A valine stands on the side of a helix in archaeal large ribosomal subunit protein uL29, with leucine and methionine nearby and charged residues all around. In the starting model, all three binding loops of a nanobody meet over it. The structures and binding changes described here all come from computation, and no experiment has checked them.

The target sequence is: MKKIELKQMSKDQLMEKLVDLRKDLMRLNTQRATKTVPENPANIKNLRRNVARVLTFMKQKNSMEVKTEKK

The starting nanobody, numbered sequentially along its chain, is: QVQLVESGGGLVQAGGSLRLSCTASGRTSDVAIYAWFRQAPGKERDRVSAILAFYPATWYHDSVKGRFTISRDNAKNTVYLQMNSLKPEDTAVYYCAAQLFSSPSSPNYYDYWGQGTQVTVSS

This is the structural model for those sequences.
């Protein structure tokens, strides 16, 4: 997931993205536990990395909004 | 199935503060987003604030930024809305709502709703 795409997302879109990433993590953890599909460790690692990126951009948007409201 | 119960509403003077509580019970692990909505007489129901159930990520309507704070207490399965610097325009019935992971990801759709709590701000 590219930094430019996340930077252009609204806080609503970033919140929705976090929910989608969490759904994917839950699905992969279930597949791993039941062994219904062979696990690819890189997929879980990439999802966790994407969660961290989205959280970083949400914090960045909060900081920008606070800055514009202060003198 | 998730049950939501609001409390903490009431009458307050302009400039005052209230803290609303929403206690969730049932299958709370299924919840992805908790939100507060409000509806004034003759107006549509508007989303005031939202918080993810699994990360400390929050959203606020522009009309309440800097005055309202949403938070969660995981141990109590409770979502709070701290409302400061209240204005008469904040007068409304406030609703707690929950969106499940199983639902489409949409800011306009919530699966479960509380009964509402009246907040009245007098001038």
């Amino acid at each position: 997931m590219k930094k430019i795409e996340l930077k252009q997302m609204s806080k609503d879109q970033l919140m929705e993205k976090l929910v989608d990433l969490r759904k994917d993590l839950m699905r992969l953890n279930t597949q791993r536990a039941t062994k219904t599909v062979p696990e690819n460790p890189a997929n879980i690692k990439n999802l966790r990395r994407n969660v961290a990126r989205v959280l970083t951009f949400m914090k960045q948007k909060n900081s920008m909004e606070v800055k514009t409201e202060k003198k | 199935q998730v049950q939501l119960v609001e409390s903490g509403g009431g009458l307050v003077q302009a400039g005052g503060s209230l803290r609303l509580s929403c206690t969730a019970s049932g299958r709370t692990s299924d919840v992805a987003i908790y939100a507060w909505f409000r509806q004034a007489p003759g107006k549509e129901r508007d989303r005031v604030s939202a918080i993810l159930a699994f990360y400390p990520a929050t959203w606020y309507h522009d009309s309440v930024k800097g005055r309202f704070t949403i938070s969660r207490d995981n141990a109590k399965n409770t979502v709070y809305l701290q409302m400061n610097s209240l204005k008469p325009e904040d007068t409304a019935v406030y609703y707690c709502a929950a969106q499940l992971f199983s639902s489409p990801s949409s800011p306009n759709y919530y699966d479960y709703w509380g009964q509402g709590t009246q907040v009245t701000v007098s001038s």

That valine is the target's Val19, touched by the binder's Ala32 and Ile33 in CDR1, Phe54 in CDR2 and Phe101 in CDR3. Each variant is built on and compared with the working design, the best one so far.

The first variant changes Ser103 to Gly in CDR3 and is predicted to bind far more weakly. Ser103 makes a backbone hydrogen bond to the target's Lys23, while the variant has no reliable pose. Glycine keeps those backbone atoms, but its flexibility may unsettle a segment that grips the target in this design.

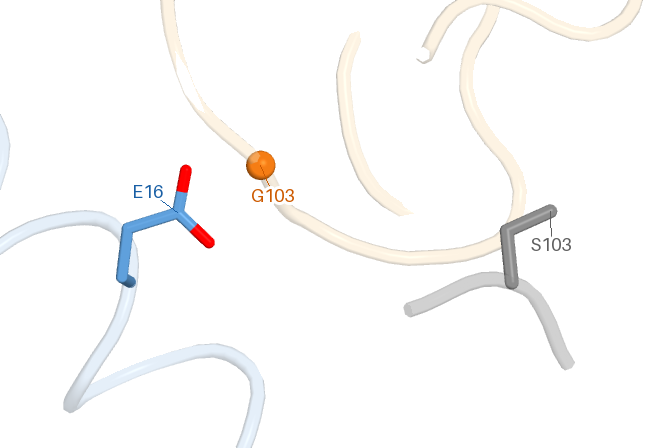
Ser103 to Gly overlaid on the working design's pose, with the old side chain gray, the new residue orange and the target's Glu16 blue. Each close-up shows one of several predicted models, with close polar atoms joined by dashes; a bond that most other predictions lack is treated as absent in the text.

Combining Phe54 to Leu, Ala57 to His and Trp59 to Tyr in CDR2 is computed to be strongly unfavorable. Phe54 rests on the target's Leu18, Val19 and Arg22, and Ala57 on its Met58. Trp59 covers target Lys11, Asp12 and Met15 and hydrogen bonds to Asp12. With the new pose uncertain, no one replacement can be blamed.

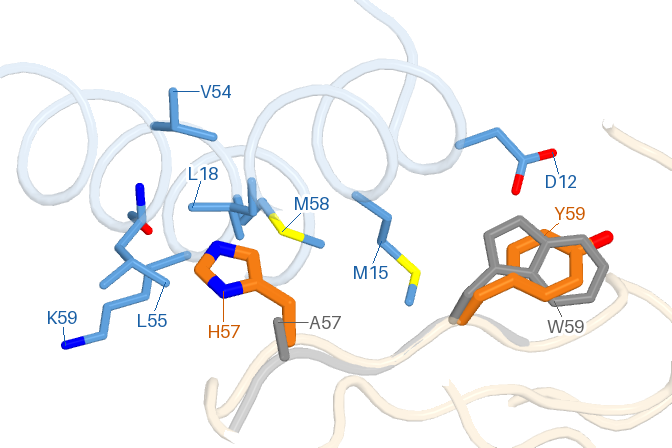
Ala57 to His and Trp59 to Tyr, overlaid near target Asp12, Met15 and Met58.

Leu52 to Arg, Phe54 to Leu and Ser103 to Gly together are expected to reduce affinity sharply. No clear pose emerges. Leu52 normally lies against the target's Met15 and Leu18, a greasy spot that probably suits a charge poorly, though the other replacements could also account for the loss.

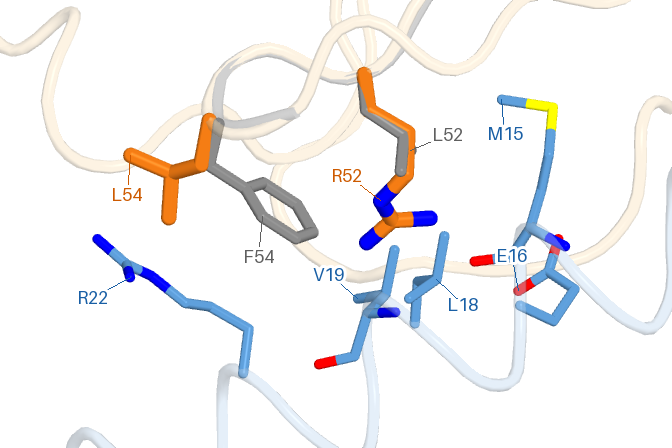
Leu52 to Arg and Phe54 to Leu, overlaid beside target Met15, Leu18, Val19 and Arg22.

Phe54 to Ile alone is predicted to diminish binding greatly, and leaves the pose in doubt. Hydrophobicity is apparently not enough here. A branched side chain may be unable to imitate a flat ring spread across the target's Leu18, Val19 and Arg22.

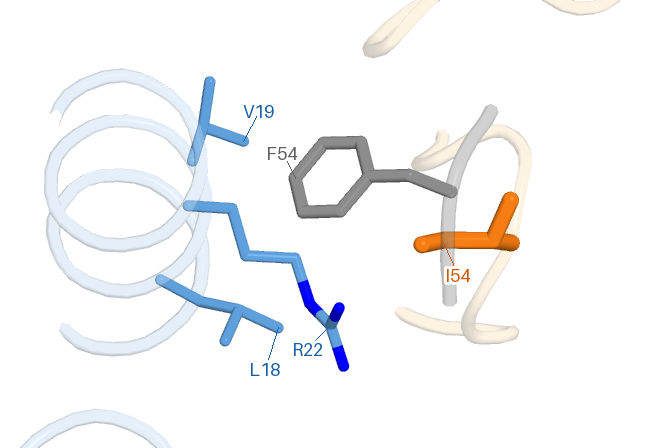
Phe54 to Ile beside target Leu18, Val19 and Arg22.

A variant with Thr58 to Gly in CDR2, plus Leu100 to Gly and Ser105 to Pro in CDR3, is predicted to bind much more weakly. Thr58 only grazes the target and Leu100 has no lasting contact, but Ser105 hydrogen bonds to target Asp20. Proline cannot donate that bond, and two glycines may loosen the loops, although there is no dependable pose to check.

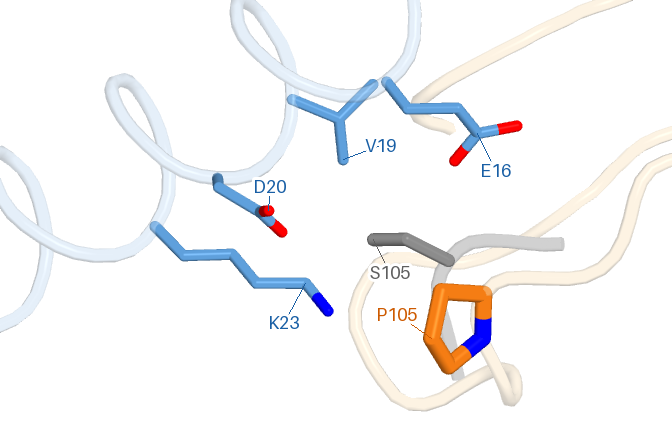
Ser105 to Pro, overlaid near target Glu16, Val19, Asp20 and Lys23.

Changing Tyr55 to Arg in CDR2 is computed to be highly unfavorable. The tyrosine sits against the target's Leu18, Val51 and Leu55, and arginine yields no convincing pose. This nonpolar patch probably suits a broad ring better than a flexible, charged chain.

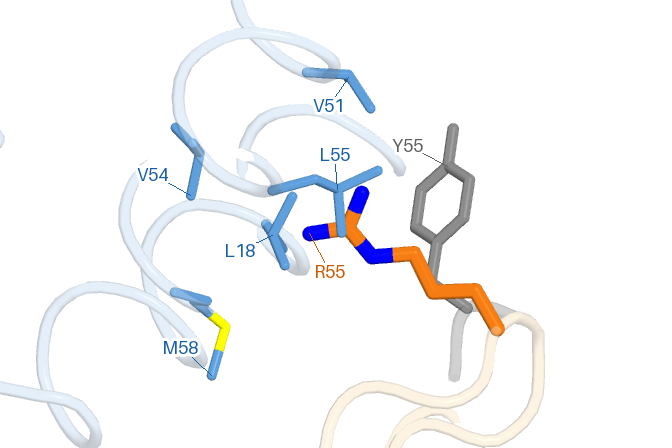
Tyr55 to Arg, overlaid among target Leu18, Val51 and Leu55.

Phe54 to Glu is expected to reduce affinity, though less severely than isoleucine. Glutamate could in principle pair with the target's Arg22, but the pose is too uncertain to show this. It also gives up the ring that covers target Leu18 and Val19.

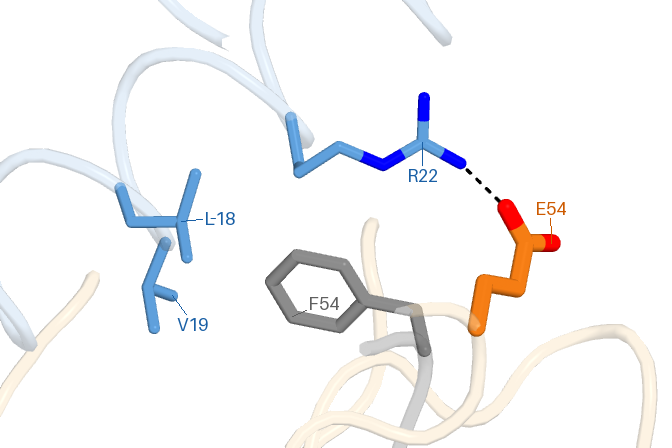
Phe54 to Glu beside target Leu18, Val19 and Arg22.

With Ala32 to Leu, Tyr55 to Leu and Gln99 to His, one in each loop, the nanobody is predicted to bind far more weakly. Its placement is unresolved. A larger residue 32 might crowd target Val19, and a smaller residue 55 might leave target Leu18, Val51 and Leu55 poorly covered. Gln99 has no regular contact to lose.

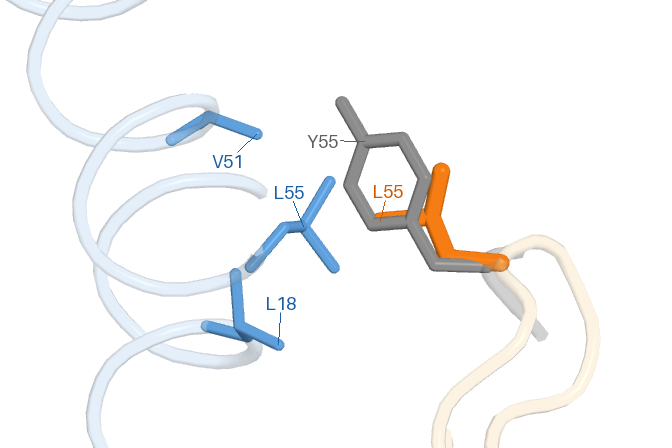
Tyr55 to Leu, overlaid against target Leu18, Val51 and Leu55.

Phe54 to Tyr, Pro56 to Asp and Ser105 to Arg are together predicted to boost binding. Tyr54 keeps a ring on the target's Arg22 but leaves Leu18 and Val19, and Asp56 brushes target Leu55. Arg105 trades the hydrogen bond to target Asp20 for packing along Glu16 and Val19, close to the like-charged Lys23. The binder's Trp59 stops packing on Asp12, and Ser103 loses its backbone bond, so the contacts do not readily explain the gain. All three replacements enter the working design.

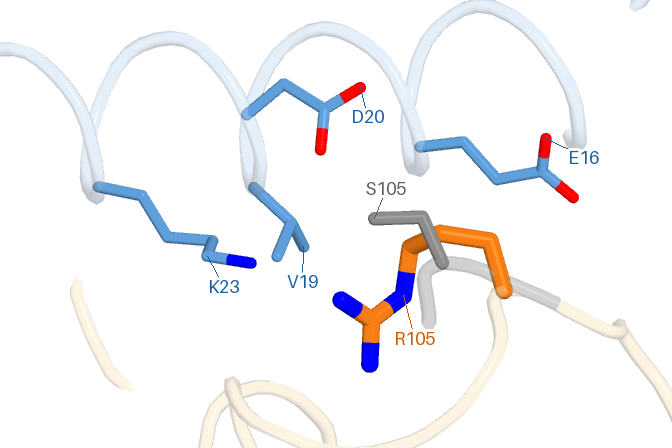
Ser105 to Arg near target Glu16, Val19, Asp20 and Lys23.

Reverting Arg105 to Ser is expected to reduce affinity steeply, and the pose becomes unreliable. This isolates the arginine as important alongside Tyr54 and Asp56. Its long chain reaches the target's Glu16 and Val19, and the acidic surroundings may outweigh repulsion from Lys23.

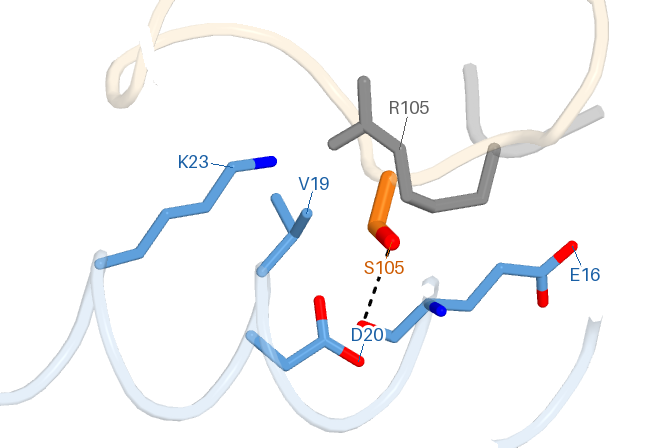
Arg105 to Ser near target Glu16, Val19, Asp20 and Lys23.

Ile51 to Phe, Leu52 to Ile and Tyr55 to Leu in CDR2 are computed to be very unfavorable as a set. Ile51 hardly meets the target, but Leu52 covers its Met15 and Leu18, and Tyr55 now touches Arg22 as well as its nonpolar patch. All three replacements are hydrophobic, which suggests that shape matters, but no trustworthy pose shows how.

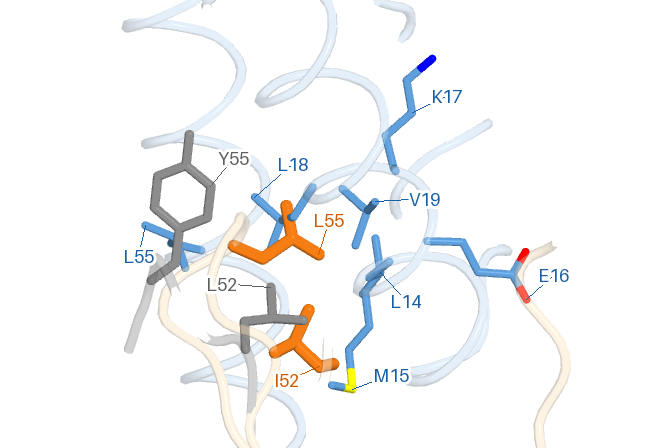
Tyr55 to Leu and Leu52 to Ile, overlaid near target Met15, Leu18 and Leu55.

At the same positions, Ile51 to Pro, Leu52 to Ser and Tyr55 to Ser are predicted to diminish binding drastically. The pose is again uncertain. Serines would offer little cover for the target's Met15, Leu18 and Val51, and proline may distort the strand entering CDR2.

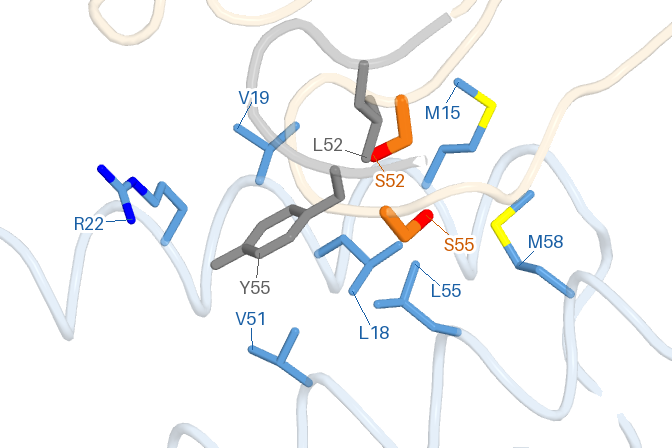
Tyr55 to Ser and Leu52 to Ser, overlaid near target Met15, Leu18, Val51 and Leu55.

Gln99 to Arg in CDR3 is expected to enhance affinity. Where glutamine has no persistent partner, arginine forms a salt bridge with the target's Glu16. The added reach and positive charge likely explain the gain, which comes despite Ile33 losing contact with target Val19. Arg99 joins the working design.

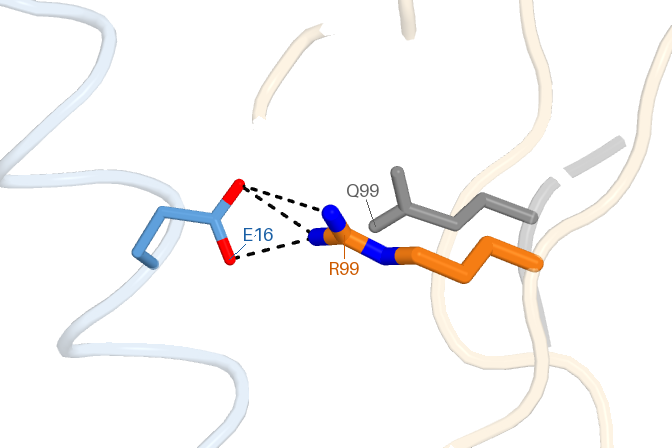
Gln99 to Arg beside target Glu16.

A variant carrying Leu52 to Ile, Tyr55 to Leu and Asp56 to Tyr is predicted to bind much more weakly. Ile52 keeps the target's Met15 and Leu18 and adds Val19. The new leucine holds target Leu18 and Val51 but misses Arg22 and Leu55, while Tyr56 finds no stable partner. The binder's Ile33 and Trp59 regain contacts, yet these do not compensate. Losing the Tyr55 ring is a plausible cause, though it is not isolated here.

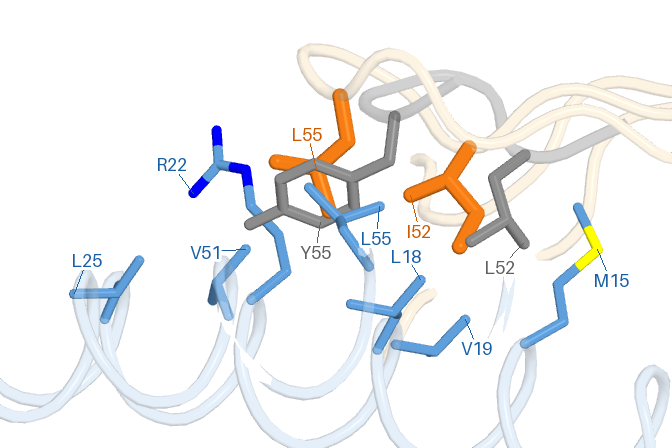
Tyr55 to Leu and Leu52 to Ile among target Met15, Leu18, Val19, Arg22, Val51 and Leu55.

Thr58 to Asp, Ser103 to Gly and Asn108 to Tyr are jointly computed to be favorable. Asp58 turns a glancing contact into a backbone hydrogen bond with the target's Lys11. Positions 103 and 108 make no sustained contact before or after, so none of the three can take sole credit. Glycine may be tolerated now because residue 103 has already let go of target Lys23. The working design takes all three.

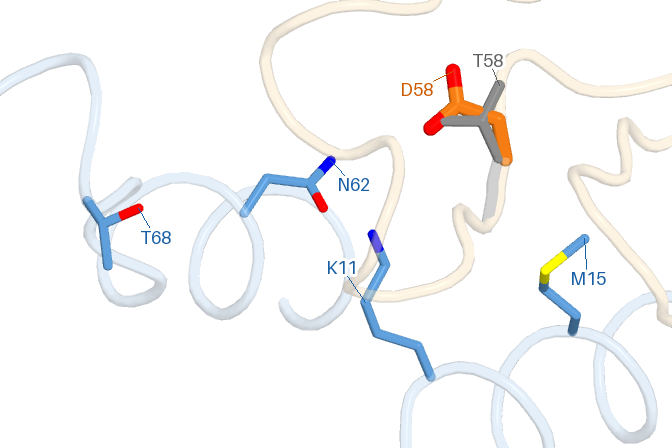
Thr58 to Asp near target Lys11 and Met15.

Arg99 to Asn, Phe101 to Val and Pro107 to Met in CDR3 are expected to reduce affinity greatly. Asn99 loses the salt bridge to the target's Glu16. Val101 still touches target Lys23 and Met26, but gives up Val19, Arg22 and the backbone bond to Lys23. Met107 extends proline's contact with target Asp12 to Met15 and Glu16, and Tyr108 gains a hydrogen bond to Asp12, apparently too little to offset those losses.

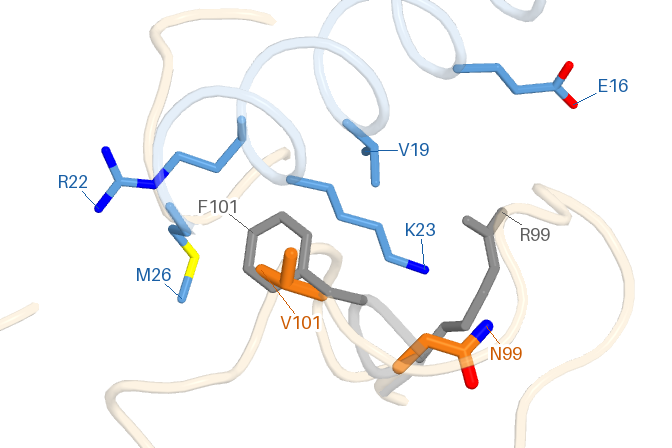
Phe101 to Val and Arg99 to Asn near target Glu16, Val19, Arg22, Lys23 and Met26.

The best design overall carries Tyr54, Asp56, Asp58, Arg99, Gly103, Arg105 and Tyr108. It is predicted to bind far more tightly than the starting nanobody, with moderate confidence in the modelled interface.

Its sequence is: QVQLVESGGGLVQAGGSLRLSCTASGRTSDVAIYAWFRQAPGKERDRVSAILAYYDADWYHDSVKGRFTISRDNAKNTVYLQMNSLKPEDTAVYYCAARLFSGPRSPYYYDYWGQGTQVTVSS

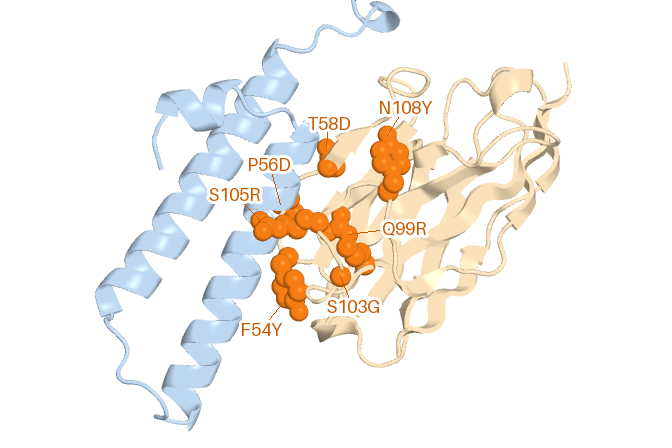
The whole final complex, with the target pale blue, the binder pale orange and side chains that differ from the start as orange spheres.

Against this target, the predictions favor aromatic rings in the middle of the interface: the binder's Tyr55 on target Leu18, Arg22, Val51 and Leu55, Tyr54 on Arg22, and Phe101 across Val19, Arg22, Lys23 and Met26. The binder's Leu52 and Trp59 cover target Met15, and its small Ala32 meets Val19.

Around that core, they favor long, positive side chains facing the target's acids. Arg99 pairs with Glu16, and in the final model Arg105 pairs with Asp20. Framework residues Arg47 and Lys65 keep their salt bridges to target Asp12 and Glu65.

The predictions argue against nonaromatic residues at binder positions 54 and 55, shortening Arg105 to serine, and glycine at 103 while that backbone holds the target. Replacing Leu52 or shrinking Phe101 also looks risky, although those changes appear only in combinations.